# Side-chain swaps in a nanobody against a Breznakia AraC family activator

The starting design was a 112-residue nanobody modelled against a largely helical surface of an AraC family multidrug resistance transcriptional activator from Breznakia, possibly a single domain of that protein. All structures and effects described here are predictions, with no binding measurements behind them.

Target sequence: MPVQVKQFMVDWVKQHVASTPTLDEMAHAVGYSTYYCSRHFKELTGMTYKVYVSKCKLEAIASELIMTNETITVIAQRYGYASSDVLSRAFYKQYQKSPSAYRKQYMDIKGA

Starting nanobody: EVQLVESGGGLVQAGGSLRLSCVASGIIDFRFLMAWYRQPPGNERDWVATILFFGTDYADSVKGRFTVSRDNAKNTLYLQMNSLEPEDTATYYCWDGPSSIWGQGTLVTVSS

Numbering is sequential along each chain, not by an antibody scheme. CDR1 lay across target T45, Y52, K55 and E59. In CDR2, binder L52, F53 and F54 covered target K14, V17, A60, S63, I66 and M67, while binder T50 and D57 hydrogen-bonded to target Y106. Binder Y37, W47 and W95 rested against target I109 and K110. Every swap was in the binder, and each variant was compared with its parent, the best design up to that point.

## The central helix and the Y106 patch

F53L/D57Y was predicted to bind more weakly than the start, and no reliable pose emerged. Binder F53 had spanned target K14, V17, E59 and A60, and binder D57 had formed a salt bridge with target K110. Losing either the broad ring or the charge could have been responsible.

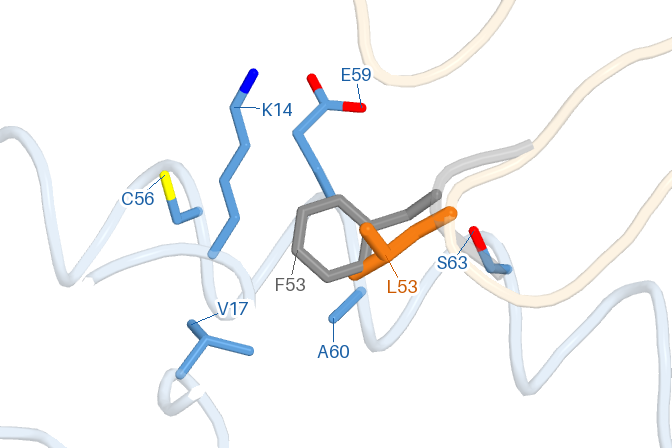
F53L laid onto the parent's pose near target K14, V17, E59 and A60, with the old side chain gray, the new one orange and target residues blue. Only one of the repeated predictions is pictured each time, with dashes for its possible hydrogen bonds; the description keeps to bonds found in a majority of the models.

L33M gave a much higher predicted affinity and became the parent. Leucine had packed against target Y102, whereas methionine lay against target I66 and Y106. Its longer, unbranched side chain probably fitted this hydrophobic patch more readily.

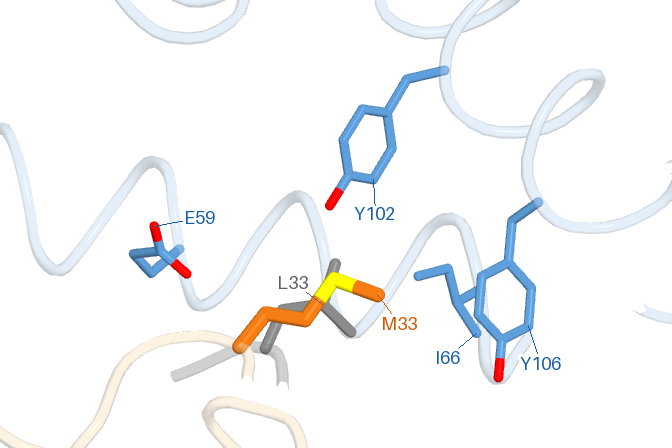
L33M with target I66, Y102 and Y106.

T50D/F54M was predicted to destabilize the complex strongly and could not be placed with confidence. It put a charge where binder T50 had packed and hydrogen-bonded against target Y106, and removed the ring lying on target A60, S63 and E64. The two effects could not be separated.

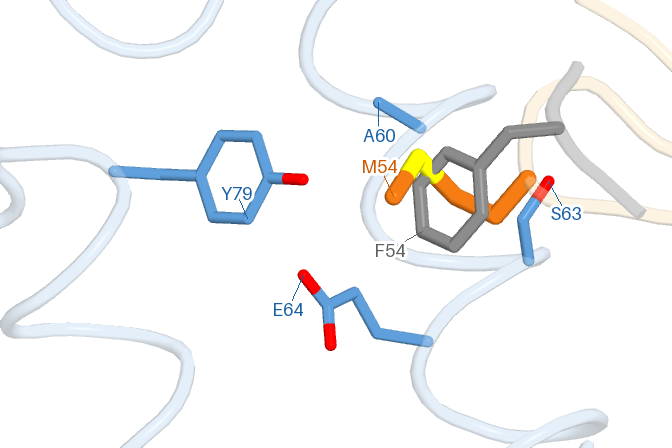
F54M laid onto the parent's pose beside target A60, S63 and E64.

With P98Y, predicted affinity was much lower. The CDR3 proline had only grazed target E59, and tyrosine found no lasting partner. Binder W95 gained packing on target I109, while binder F32 lost target C56. Proline may have mattered more for loop shape than for contact.

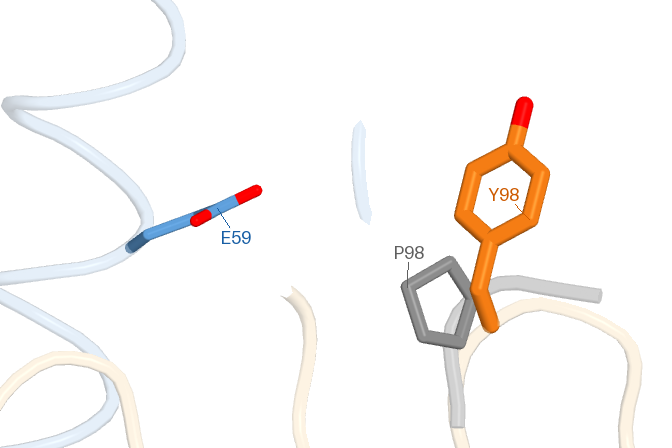
P98Y near target E59.

T50I/D57E was predicted to bind far more weakly, with no dependable pose. Both original binder residues had hydrogen-bonded to target Y106. Isoleucine lacks the hydroxyl, and glutamate, though still acidic, may have been too long for the parent's arrangement at target Y106 and K110.

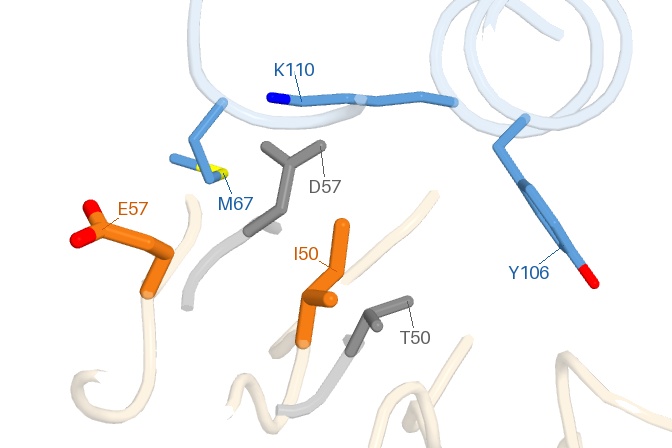
T50I/D57E with target M67, Y106 and K110.

## Positions 53 and 33 around target E59

Predicted affinity was also much lower for F53R/P98L, whose placement was uncertain. Arginine brought a positive charge to a largely nonpolar site formed by target V17, C56, A60 and the side chains of K14 and E59. The loss of the CDR3 proline may have contributed too.

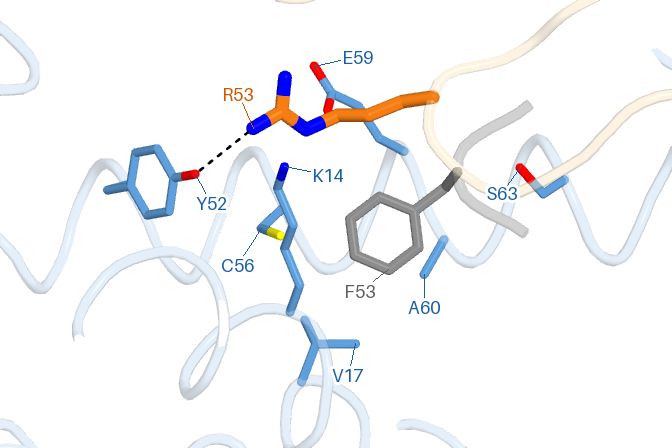
F53R among target K14, V17, C56, E59 and A60.

D29I/F53I was predicted to destabilize the complex markedly and yielded no trustworthy pose. Isoleucine could not reproduce the hydrogen bond from binder D29 to target Y52, and at binder position 53 it was perhaps a poor substitute for a flat ring.

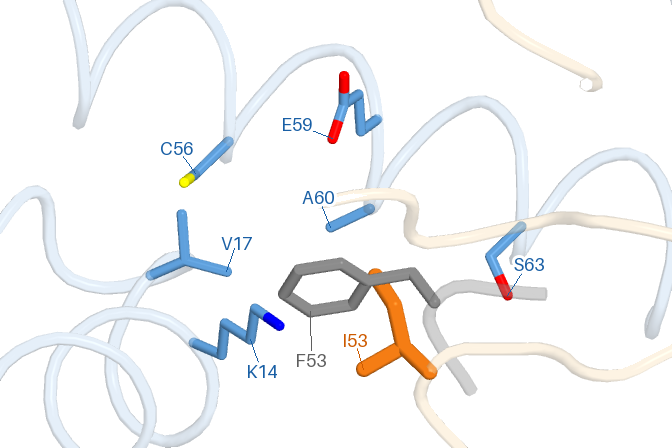
F53I among target K14, V17, C56 and A60.

F53Y was predicted to bind more tightly and was carried forward. Tyrosine kept the phenylalanine's packing and its backbone hydrogen bond with target S63, and added a backbone hydrogen bond with target K14. Neighboring binder F54 shifted its packing from target S63 and E64 to K14 and V17. The site appeared to suit a six-membered ring, with room for a hydroxyl.

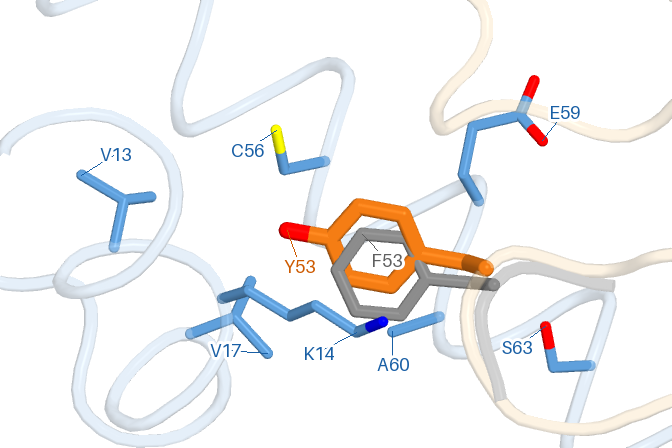
F53Y with target K14, V17, C56, E59, A60 and S63.

For M33Y, predicted affinity was far lower, and the pose was no longer well defined. Binder M33 had fitted against target I66 and Y106 while making a backbone hydrogen bond with target E59. A rigid aromatic ring was probably too bulky there.

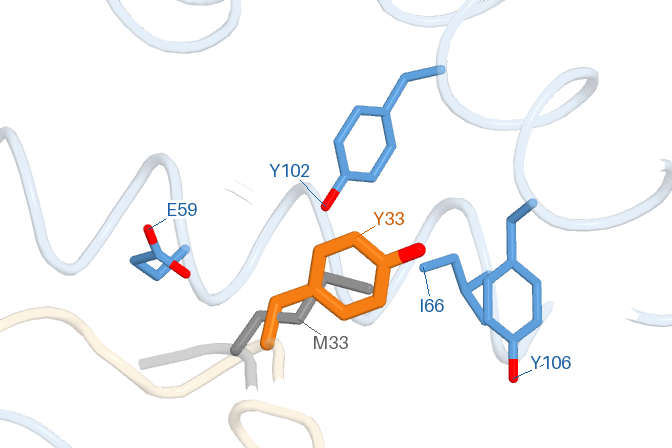
M33Y beside target E59, I66, Y102 and Y106.

## CDR2 from target K14 to K110

T50N/Y53H was predicted to bind much more weakly and gave no convincing pose. Histidine offered a smaller, more polar ring to the site between target V17 and A60, and asparagine altered the group facing target Y106. Either could have loosened the fit.

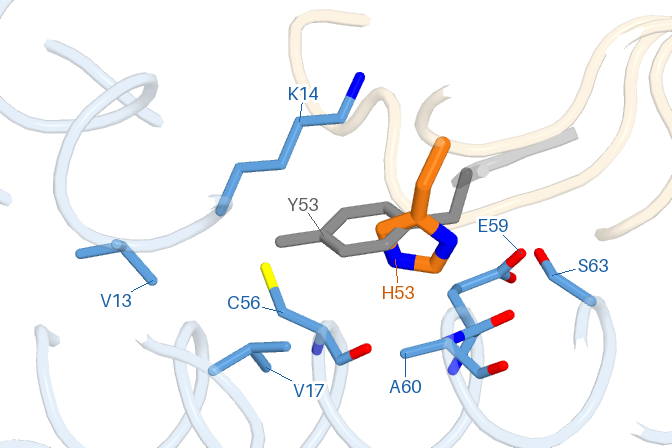
Y53H laid onto the parent's pose among target K14, V17, C56 and A60.

F54T/D57Y was predicted to be strongly destabilizing, again without a reliable pose. Threonine had less surface to offer target K14, V17 and A60, and tyrosine at binder position 57 could not form the salt bridge with target K110.

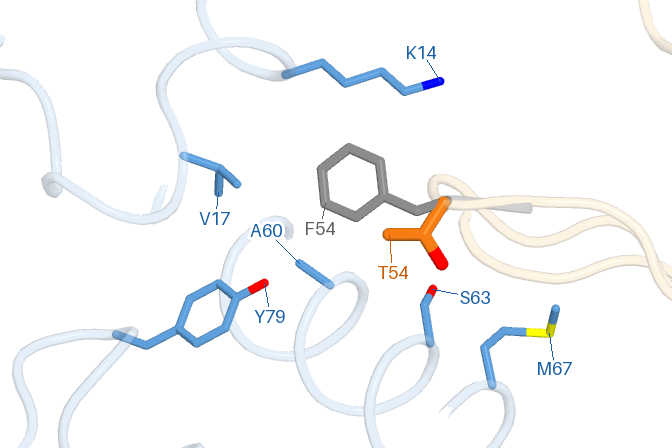
F54T laid onto the parent's pose near target K14, V17, A60 and S63.

T50F gave a much lower predicted affinity, and its position on the target was unresolved. The swap replaced the hydroxyl bonded to target Y106 with a large ring, which this parent apparently did not accommodate.

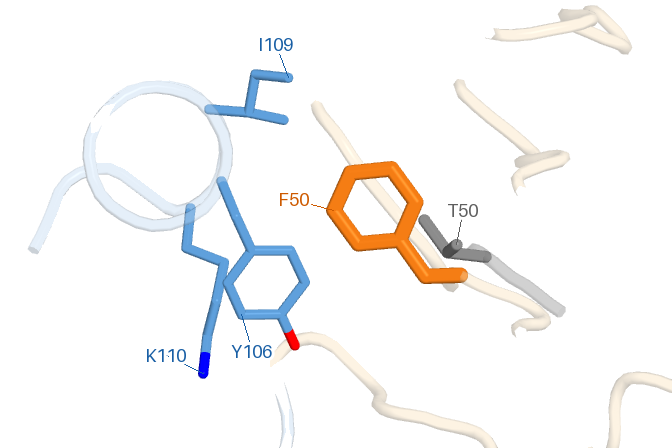
T50F next to target Y106, I109 and K110.

The complex was predicted to be far less stable with T50L/Y53Q, for which no firm pose was found. Leucine could not hydrogen-bond to target Y106, and flexible, polar glutamine probably covered target V17, C56 and A60 less well than tyrosine had.

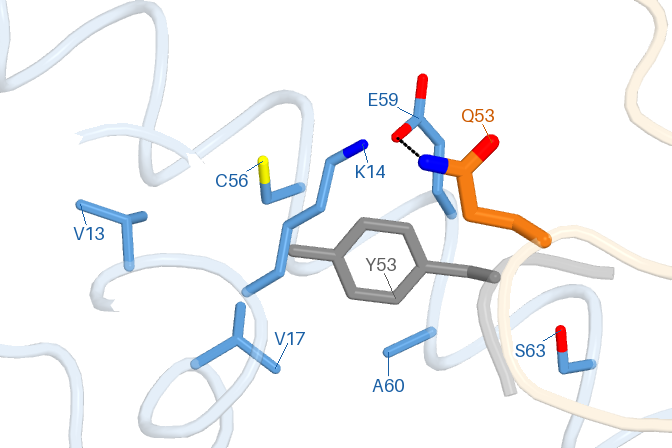
Y53Q among target K14, V17, C56, E59 and A60.

## The CDR1 edge and the CDR2 contacts

D29Q/F54L had a higher predicted affinity and became the parent. Binder D29 had contacted only target Y52. The longer glutamine gave up that hydrogen bond for one to the backbone of target T45, and packed against target T45, M47 and Y52. Binder L54 lay on target K14, A60 and S63, keeping the backbone bond with S63 but no longer reaching V17. Binder M33 lost its backbone bond with target E59. Neither swap could be credited separately.

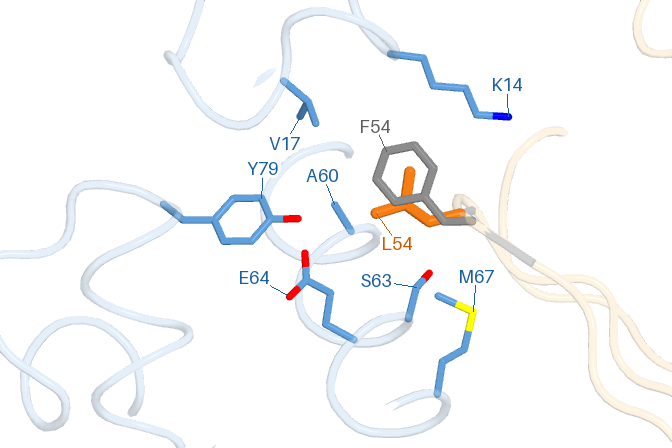
F54L with target K14, V17, A60 and S63.

Q29Y/D57M was predicted to bind far more weakly. Binder Y29 left target T45 and M47 to hydrogen-bond with target Q7 and pack on V10 and L44, retaining a backbone bond with Y52. Binder R31 lost its packing on target V10 and its salt bridge with target D11. Binder M57 still touched target K110, but without the salt bridge or the bond to Y106. New packing by binder F30 on target M47 and Y52 evidently did not compensate.

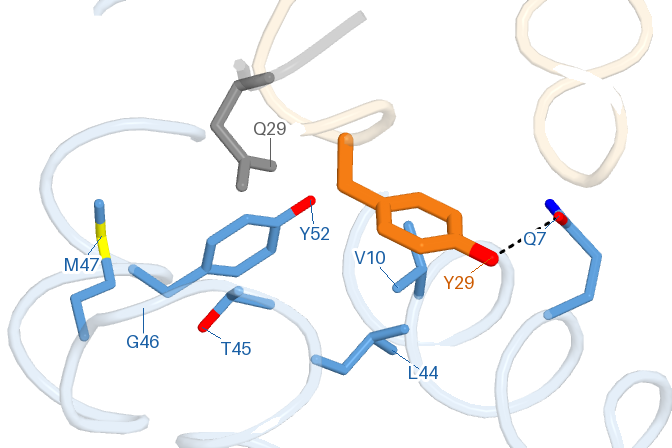
Q29Y with target Q7, V10, L44, T45, M47 and Y52.

R31E/T50F was predicted to stabilize the complex and was carried forward. Binder E31 stayed on target V10 but exchanged arginine's bonds to target Q7 and D11 for packing and a hydrogen bond with target Y52. Binder F50 packed against target Y106 and K110, and binder M33 regained its backbone bond with target E59, although neither F50 nor D57 of the binder hydrogen-bonded to target Y106. T50F alone had fared badly in an earlier parent, so its effect seemed to depend on R31E, D29Q/F54L or both. The contacts did not explain that dependence.

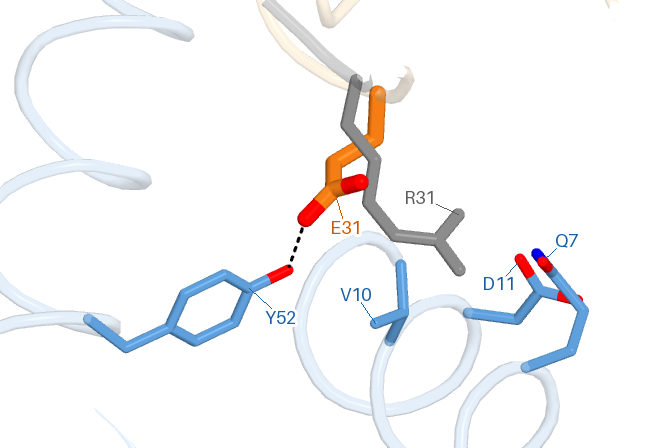
R31E with target Q7, V10, D11 and Y52.

Predicted affinity was much lower for L54S/P98N. Binder S54 added a side-chain hydrogen bond to target S63 but lost leucine's packing on target A60 and S63. Binder L52 also lost its packing on S63, and binder Y53 its backbone bond there, while binder N98 made no persistent contact. Reduced nonpolar cover, an altered CDR3 shape or both may have outweighed the new bond.

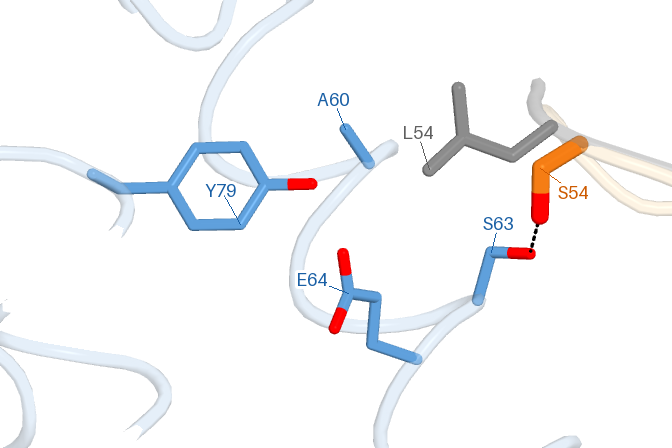
L54S beside target A60, S63 and E64.

## The complete interface

The best design carried D29Q/R31E/L33M/T50F/F53Y/F54L. It was predicted to bind far more tightly than the start, with a confidently modelled interface.

Final nanobody: EVQLVESGGGLVQAGGSLRLSCVASGIIQFEFMMAWYRQPPGNERDWVAFILYLGTDYADSVKGRFTVSRDNAKNTLYLQMNSLEPEDTATYYCWDGPSSIWGQGTLVTVSS

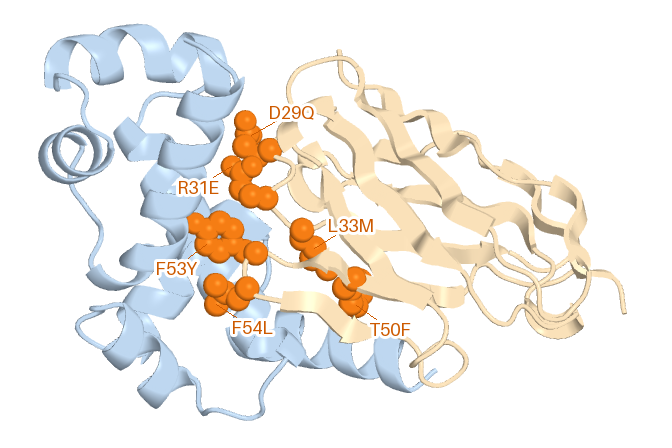
The final complex, with the target pale blue, the binder pale orange and side chains that differ from the start as orange spheres.

The predictions favored a mostly nonpolar center on the target helix running from C56 to M67. There, binder position 53 did best as tyrosine and position 33 as flexible methionine, both supported by single swaps. Binder F32, L52 and L54 completed the cover, with the backbone at positions 53 and 54 bonded to target S63.

At the edges, the predictions favored polar side chains with suitable reach: binder Q29 to the backbone of target T45, binder E31 to target Y52, and binder D57 to target K110. Binder W47 packed on target I109 and K110. Position 50 faced target Y106 as threonine or, only in the later background, phenylalanine.

The predictions argued against a bulky ring at binder position 33 and against replacing binder P98, despite its minimal contact. They also disfavored removing D57, placing small polar residues at 54, or using anything tried besides phenylalanine or tyrosine at 53, although that evidence came entirely from paired swaps.